Residue-by-residue notes on a 94-residue minibinder for the gamma subunit of flavodoxin/ferredoxin oxidoreductase

The target is the gamma subunit of flavodoxin/ferredoxin oxidoreductase, part of an enzyme that passes electrons to small carrier proteins; the sequence here may be one domain of it.

Target sequence: MLNEIICAGFGGQGVLTAGKIIMYVAYKAEKKITWFPSYGNEMRGGSANCNVVVSDEKIANPCVKNPDILLGMNSVSVDKYESLMKKNGYMFVNESLVSKDRKYREDINVIRVPVTEIAQNLGNEKAANICMLGAMVKNLDLFTKEEFENGMCEYFENQGKGKFNSKNVEAFEAGYDYE

The binder is a small helical protein, and every mutation below is made in it.

Starting binder sequence: NKLKREIALKNDPDAKEMLDKVKSLFKLAKEGKKEEAAEKAKKIVKDFLREKKGVTDEEVVEDLADGFAVLVTMGDRGEEMMEDLAVFISEKFN

Co-folded model of the target and the binder:
């Protein structure tokens, strides 16, 4: 299994942190992984992205040109990457920051979740990206819910942030359970 | 290419020194002290980025340092990926 993932959104650690969490969980699941950050010319609280490749086999090319999976946290990111996605790929769109009237390609699976609003309503605005990870895990067969939650919690424990894990799980499950 | 990485790091002794210091933390992480290893890795990488590479964008400094902090907790795979990330920094901020 090969999954080419782009996490893209507004600047700050939230988008790139989502990619690092995916990387760590994939490592715990004994998958082959690459992770590569991208700092574009528009980097200043604006666009940021990272490329994550998760595979059962050795990865020959860590560069992601045509993603299978996009986490699109704002309209700029969705506009940039929609046309590059593989047919039948999955695009997760932060509906809080992308117009509800936007039309999308008919040959991809678009999952719209208002993750910024959900995170704000939980009193945990900084966890919108974790909420999007919940939606991703729900709609894909890449990881089980339990596998991802356990790996995510371990990621934060290793970084000295384990005390936030009840809030992290709450945000993740809000995204996972969203319909 | 392993050879290309060795040449790049030979030509950037500050990046090589940073990498060697962070790699020394894998022993600490394997002993179960992952939080301590991650914290020390962040400090080493932040000092390197600020003092040797002159990086002034603190979001970039924090993000790259956090990258090494994660990799130090990922065993042999993390060690391989650290080399790639050190080369990336050497080329990006040279």
């Amino acid at each position: 299994m090969l999954n080419e993932i782009i996490c893209a959104g507004f600047g700050g650690q939230g988008v790139l942190t989502a990619g690092k969490i995916i990387m760590y969980v994939a490592y715990k699941a004994e998958k082959k992984i690459t992770w590569f950050p991208s700092y574009g010319n528009e980097m200043r609280g604006g666009s940021a992205n990272c490329n994550v490749v998760v595979s059962d086999e050795k990865i020959a090319n860590p560069c992601v040109k045509n993603p299978d999976i996009l986490l699109g946290m704002n309209s700029v990111s969705v506009d940039k990457y929609e046309s590059l996605m593989k047919k039948n790929g999955y695009m997760f769109v932060n509906e809080s920051l992308v117009s509800k009237d936007r039309k999308y390609r008919e040959d991809i699976n678009v999952i719209r979740v208002p993750v910024t609003e959900i995170a704000q309503n939980l009193g945990n605005e900084k966890a919108a990206n974790i909420c999007m990870l919940g939606a991703m895990v729900k709609n894909l067969d890449l990881f089980t819910k339990e596998e991802f939650e356990n790996g995510m919690c371990e990621y934060f424990e290793n970084q000295g942030k384990g005390k936030f894990n009840s809030k992290n799980v709450e945000a993740f499950e809000a995204g996972y359970d969203y319909e | 290419n392993k050879l290309k990485r060795e040449i790049a790091l030979k030509n950037d002794p500050d990046a090589k020194e940073m990498l060697d210091k962070v790699k020394s933390l894998f022993k600490l992480a394997k002993e179960g002290k992952k939080e301590e290893a991650a914290e020390k890795a962040k400090k080493i990488v932040k000092d390197f980025l600020r003092e040797k590479k002159g990086v002034t964008d603190e979001e970039v400094v924090e993000d790259l340092a956090d990258g090494f902090a994660v990799l130090v907790t990922m065993g042999d795979r993390g060690e391989e990926m650290m080399e790639d990330l050190a080369v990336f920094i050497s080329e990006k901020f040279n």

The site on the target combines a helix carrying Lys20, Met23, Tyr24 and Tyr27, a strand running from Ile33 to Pro37, a loop with Ser38 and Tyr39, and a second patch at Tyr155, Asn158, Gln159 and Gly160. It is largely greasy and aromatic, with Lys20 as a prominent positive charge. The structures and the effects described here are all computed, plausible but not tested in the lab.

In the starting design, the binder's helix 4 does much of the work. Val70, Leu71 and Met74 cover Met23 and its neighbors, Asp63 pairs with Lys20, and Val60 and Leu64 sit against Tyr39. Helix 5 reaches the strand through Met81, Leu85 and Phe88, while helix 3 meets Asn158 and Gly160 through Lys34 and Glu35. This design is the first incumbent.

Step 1 makes two mutations, glutamate 35 to arginine and leucine 64 to arginine. Together they are computed to be strongly unfavorable, and the incumbent stays. Glu35 had rested against the target's Gly160 and Leu64 against its Tyr39. The model cannot place the variant reliably, so its new contacts are unknown. A likely factor is the loss of a greasy side chain at 64.

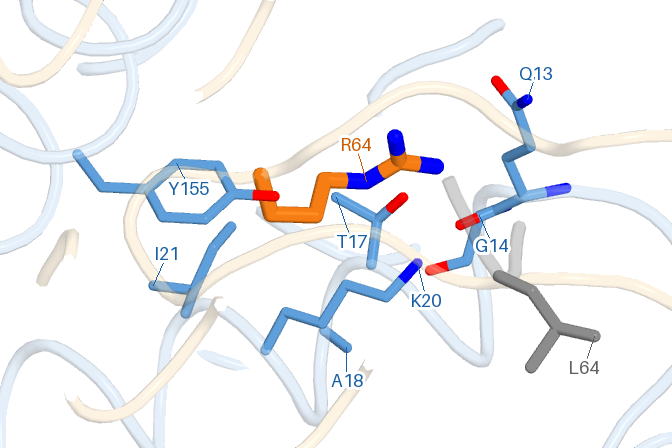
Leucine 64 to arginine, laid onto the earlier design's pose, with the old side chain gray, the new one orange and target residues including Lys20 and Tyr155 blue. In every panel, a dashed line is a polar contact in that particular model; the text follows the consensus of the predictions, so the two can differ.

Step 2 changes valine 70 to alanine and arginine 77 to isoleucine. Predicted binding is reduced, so neither is kept. Val70 had touched Lys20, Met23, Tyr24 and Tyr155; the smaller alanine keeps only Tyr155. Residue 77 moves from Tyr27 to Ile33. Asp63 also loses its hydrogen bond to Tyr39, and Ala69 its backbone bond to Gln159. The lost coverage at 70 probably contributes.

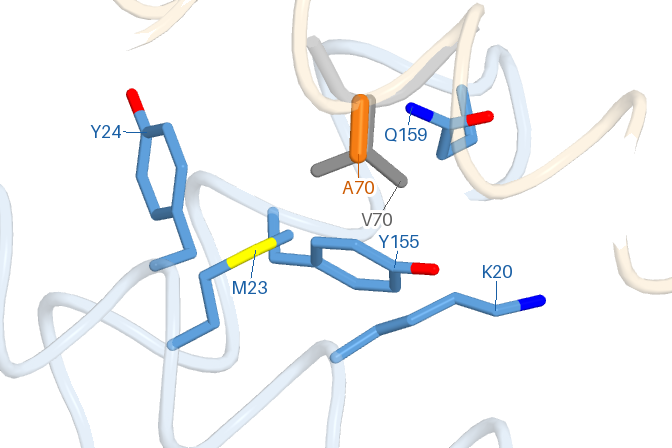
Valine 70 to alanine, with Lys20, Met23, Tyr24 and Tyr155 of the target.

Step 3 pairs glutamate 79 to lysine with methionine 82 to leucine, both on helix 5. The variant ranks lower and is dropped. Neither position has a steady contact with the target before or after. The visible losses are elsewhere: Asp63 gives up its salt bridge with Lys20 and its hydrogen bond to Tyr39, and Ala69 its backbone bond to Gln159. The contacts do not show how the mutations cause this.

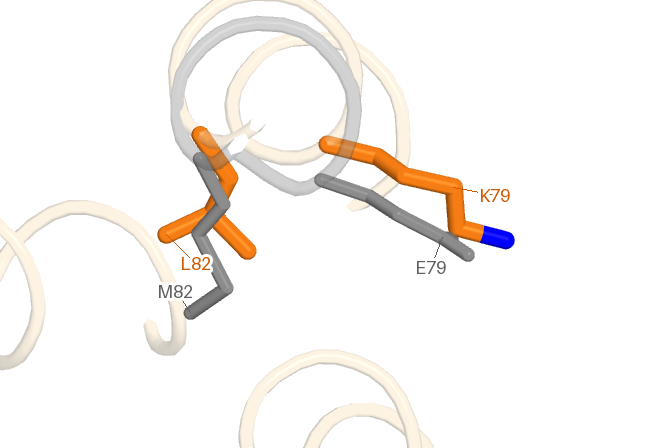
Glutamate 79 to lysine and methionine 82 to leucine, with no target residue close enough to be drawn.

Step 4 combines glutamate 35 to aspartate, aspartate 63 to glutamate and aspartate 66 to asparagine. The set is computed to be unfavorable, and the incumbent stands. Residue 35 trades its contact with Gly160 for a backbone-to-backbone hydrogen bond with Asn158. Glu63 keeps Leu16 and the salt bridge with Lys20 but loses the bond to Tyr39, perhaps because its side chain is longer. Residue 66 stays at the fringe of Lys20.

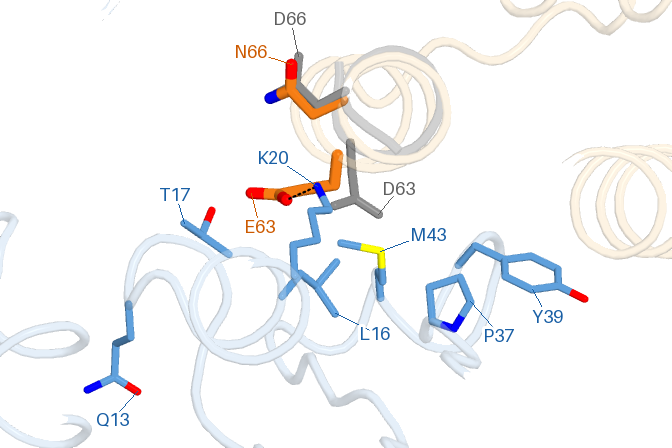
Aspartate 63 to glutamate and aspartate 66 to asparagine, near Leu16, Lys20 and Tyr39 of the target.

Step 5 brings valine 60 to leucine and phenylalanine 88 to methionine. Predicted binding is improved, and this variant becomes the incumbent. Leu60 still lies against Tyr39, as valine did. Met88 keeps Phe36 and Pro37 and adds Tyr39, while Asp63 loses a backbone hydrogen bond to Lys20. Methionine is greasy enough to suit these neighbors, though the step cannot say which mutation helps.

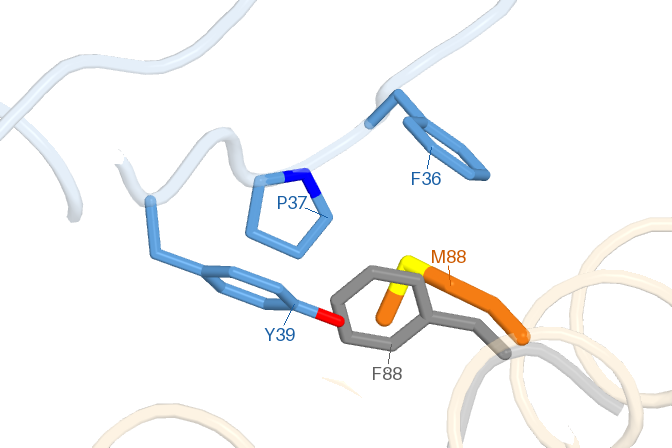
Phenylalanine 88 to methionine, with Phe36, Pro37 and Tyr39 of the target.

Step 6 tries methionine 81 to glutamate and leucine 85 to phenylalanine. The pair ranks much lower in the prediction, and the incumbent is retained. Met81 had covered Met23, Thr34 and Trp35, and Leu85 had covered Trp35 and Pro37. The variant gets no trustworthy placement, so what replaces those contacts is unknown. A charge at 81, facing a mostly greasy surface, is a plausible cause; the part played by Phe85 is unclear.

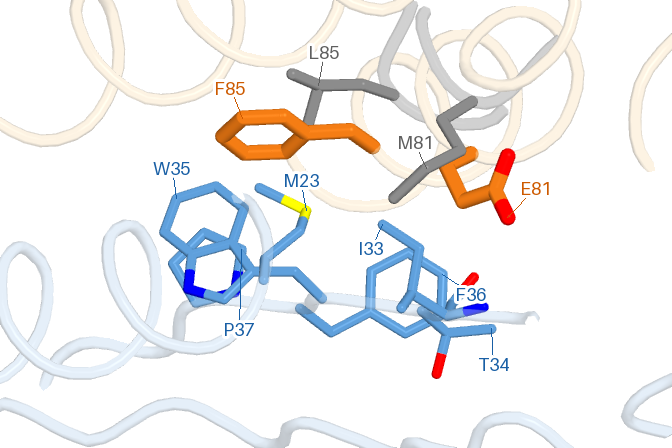
Methionine 81 to glutamate and leucine 85 to phenylalanine, with Met23, Thr34, Trp35 and Pro37 of the target.

Step 7 introduces glycine 67 to tyrosine and valine 70 to serine. Predicted binding is greatly reduced, and both are discarded. Gly67 had only grazed Lys20 and Trp35, whereas Val70 sat among Lys20, Met23, Tyr24 and Tyr155. Again the modelled pose is too uncertain to read. Tyrosine's bulk at 67 and serine's polarity at 70 could each be at fault.

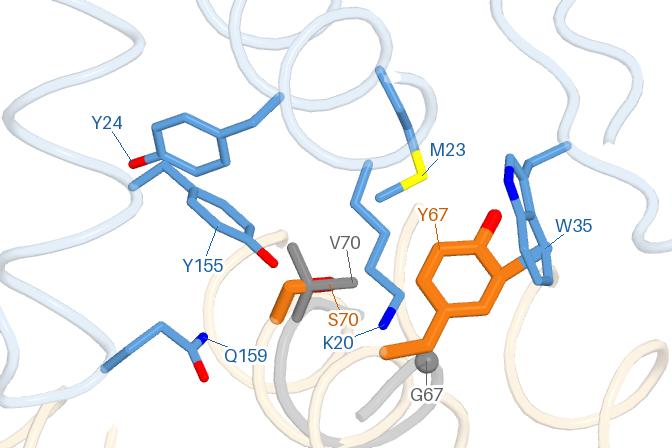
Glycine 67 to tyrosine and valine 70 to serine, with Lys20, Met23, Trp35 and Tyr155 of the target.

Step 8 carries aspartate 20 to glutamate, valine 70 to glutamate and glutamate 83 to lysine. The result is computed to be highly unfavorable, leaving the incumbent in place. Binder residues 20 and 83 had no steady target contact, so valine 70 is the only one of the three taken from the interface. The model offers no dependable pose, but a charge among Met23, Tyr24 and Tyr155 is the likeliest problem.

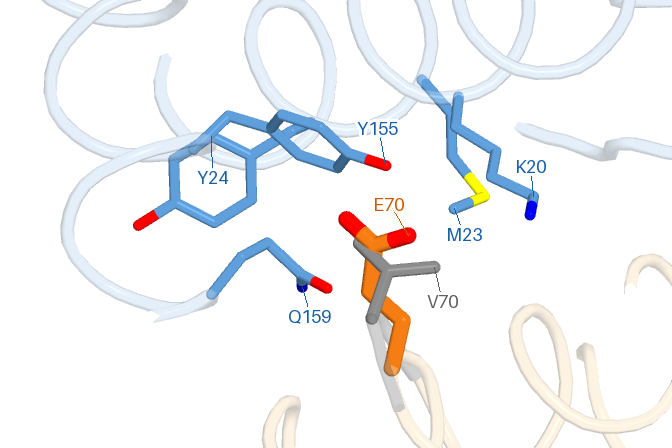
Valine 70 to glutamate, with Lys20, Met23, Tyr24 and Tyr155 of the target.

Step 9 has glutamate 59 to asparagine and leucine 71 to tyrosine. It ranks far below the incumbent, which is kept. Residue 59 touches nothing steadily in either version. Tyr71 stays on Met23 and even gains a hydrogen bond to the backbone of Trp35. Yet Val70 loses Tyr24, Met74 loses Met23, and Ala69 loses its backbone bond to Gln159. Tyrosine's extra size may disturb its neighbors.

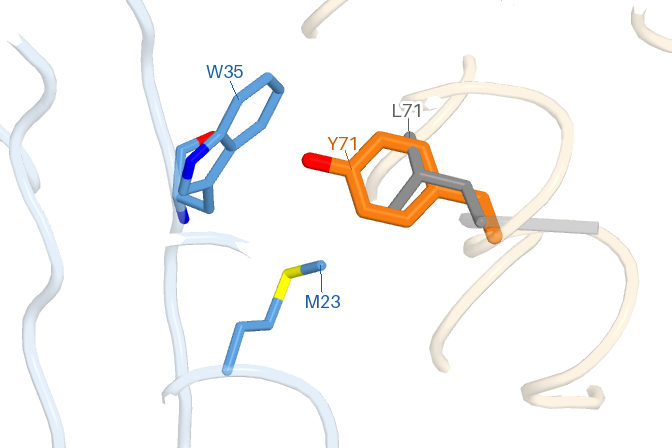
Leucine 71 to tyrosine, with Met23 and Trp35 of the target.

Step 10 sets glutamate 59 to glutamine and glycine 67 to alanine. Predicted binding is reduced, and the incumbent remains. Ala67 now rests on Trp35, which glycine only grazed, while residue 59 still has no steady contact. Against that gain, Asp63 loses its salt bridge with Lys20, though it forms a backbone hydrogen bond there, and Val70 loses Tyr24. Even a small side chain at 67 may cost more than it brings.

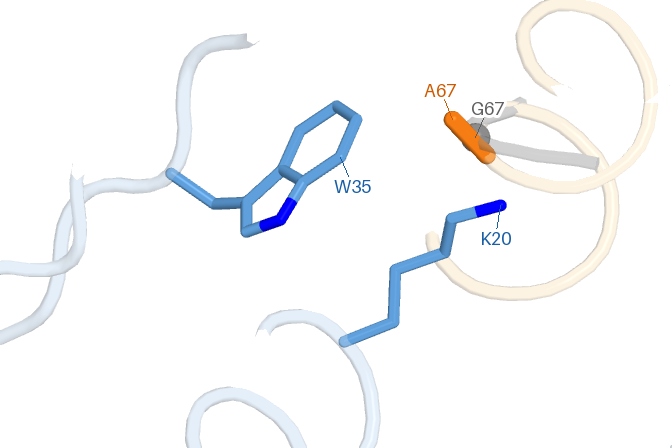
Glycine 67 to alanine, with Lys20 and Trp35 of the target.

Step 11 takes valine 70 to leucine and arginine 77 to valine. The pair is computed to be strongly unfavorable and goes no further. Leu70 keeps all four of valine's partners, so its own contacts do not explain the drop. Val77 still touches Ile33 but cannot make arginine's side-chain hydrogen bond to that residue's backbone. Asp63's salt bridge with Lys20, Ala69's bond to Gln159 and Thr73's contact with Asn158 also disappear.

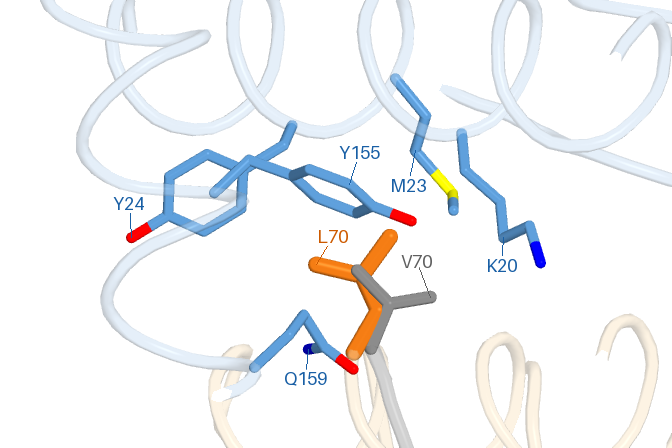
Valine 70 to leucine in step 11, with Lys20, Met23, Tyr24 and Tyr155 of the target.

Step 12 joins aspartate 63 to glutamate, valine 70 to leucine and lysine 92 to arginine. It too ranks far lower, and the incumbent holds. Glu63 keeps the Lys20 salt bridge and gains a hydrogen bond to Thr17; Arg92 stays on Tyr39 as lysine did. Leu70 loses Lys20, and the contacts of Lys34 and Thr73 with Asn158 vanish, as does Ala69's bond to Gln159. The local gains at 63 evidently do not compensate.

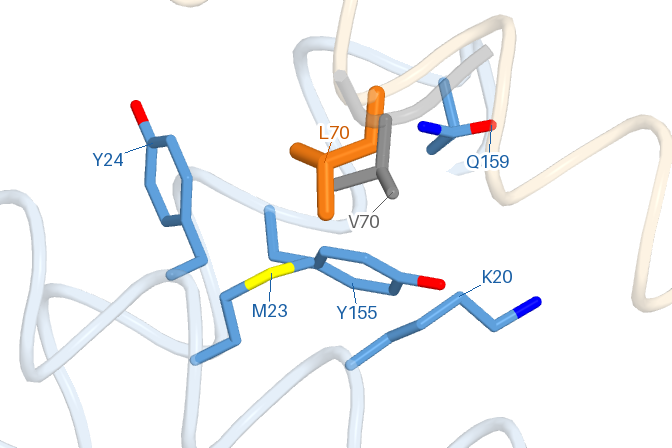
Valine 70 to leucine in step 12, with Lys20, Met23, Tyr24 and Tyr155 of the target.

Step 13 applies alanine 38 to serine, methionine 74 to isoleucine and glycine 75 to alanine. Predicted binding is reduced, so the incumbent is unchanged. Ser38 gains a hydrogen bond to the backbone of Asn158, and Ile74 keeps Met23, Tyr24 and Tyr27. Meanwhile Asp63's salt bridge with Lys20, Ala69's bond to Gln159 and Arg77's bond to the backbone of Ile33 are lost. Which mutation is responsible remains open.

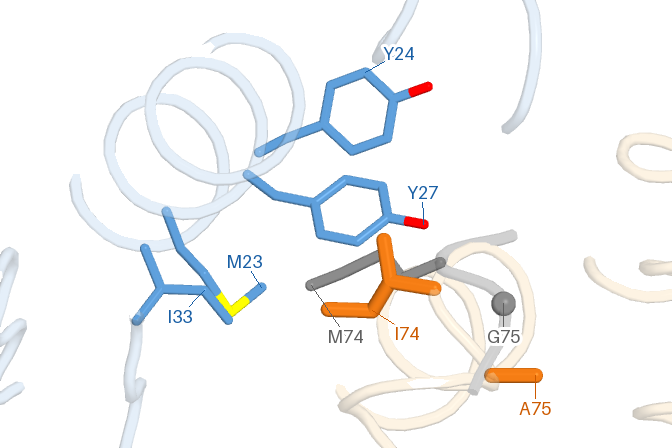
Methionine 74 to isoleucine and glycine 75 to alanine, with Met23, Tyr24 and Tyr27 of the target.

Step 14 groups glutamate 35 to proline, alanine 69 to glycine and methionine 88 to glutamate. The combination is computed to be favorable and becomes the incumbent. Pro35 touches Asn158 as well as Gly160, and Gly69 retains the backbone hydrogen bond to Gln159. Glu88 gives up Phe36 and Pro37 but stays against Tyr39 and hydrogen-bonds to it, a polar partnership that tyrosine can support. Lys42 also gains a bond to Gln159. Credit cannot be divided among the three.

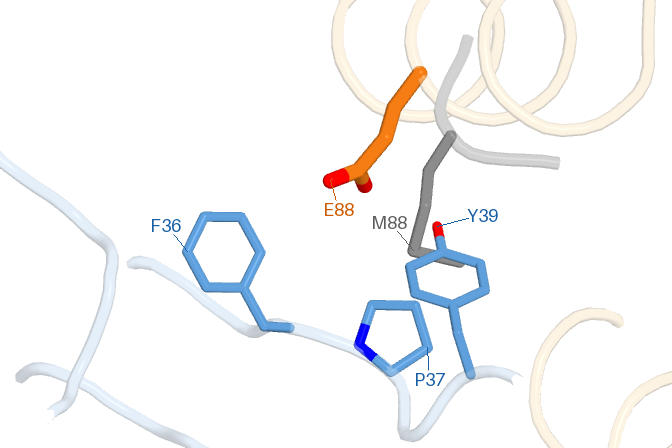
Methionine 88 to glutamate, with Phe36, Pro37 and Tyr39 of the target.

Step 15 tests proline 35 to glutamine, glutamate 59 to methionine and methionine 74 to phenylalanine. Predicted binding is greatly reduced, and the incumbent survives. Gln35 keeps both of proline's contacts, and Met59 only skims Gly11 and Gly12. Phe74 adds Ile33 but loses methionine's backbone hydrogen bond to Tyr27. Val70 drops Lys20 and Tyr24, and Gly69 its bond to Gln159. The bulkier, rigid ring at 74 may be hard to fit.

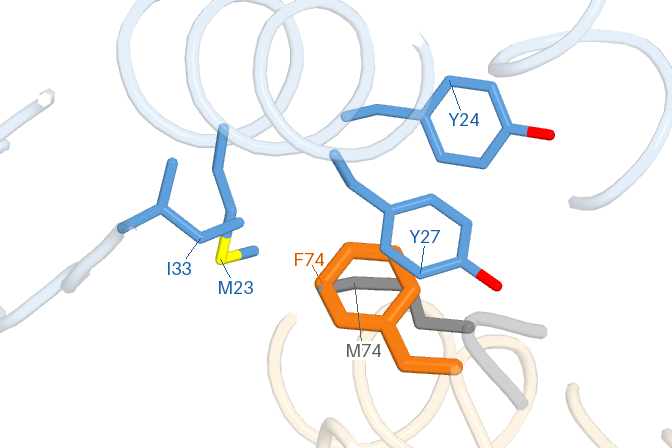
Methionine 74 to phenylalanine, with Met23, Tyr24, Tyr27 and Ile33 of the target.

The best-ranked design overall is therefore the one from step 14. It differs from the start by proline 35, leucine 60, glycine 69 and glutamate 88.

Final binder sequence: NKLKREIALKNDPDAKEMLDKVKSLFKLAKEGKKPEAAEKAKKIVKDFLREKKGVTDEELVEDLADGFGVLVTMGDRGEEMMEDLAVEISEKFN

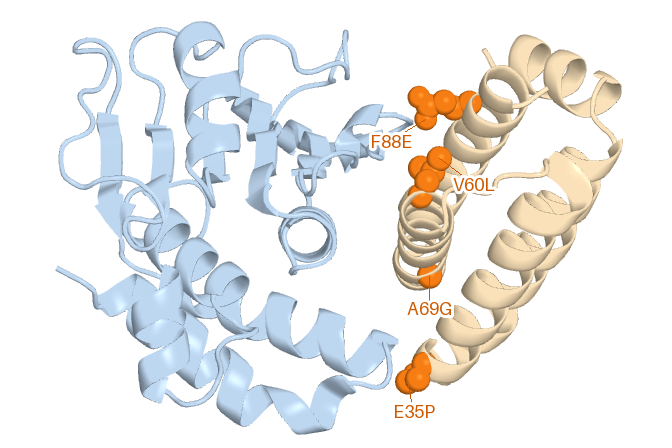
The whole final complex, with the target pale blue, the binder pale orange and the side chains that differ from the start as orange spheres.

What the predictions favor is a greasy center with polar contacts around it. Val70 is the clearest anchor: alanine, serine, glutamate and leucine all rank lower there, though always alongside other mutations. Leu71, Met74, Met81 and Leu85 extend the greasy surface over Met23, Tyr27, Ile33, Thr34 and Pro37, and every replacement tried at these positions sits in a losing set. Around Tyr39, Leu60 and Leu64 supply greasy contact, while position 88 accepts methionine and then glutamate in winning sets.

Asp63 suits Lys20, and glutamate, despite keeping the salt bridge, appears only in losing combinations. Arg77 is worth keeping for its predicted bond to the backbone of Ile33. At 69, a small residue whose backbone reaches Gln159 fits, and at 35 proline is in the best design. The things to avoid are charge at 64, 70 or 81, and any side chain at 67, where tyrosine and alanine both lose. Since every step bundles mutations, these are leanings, not isolated effects.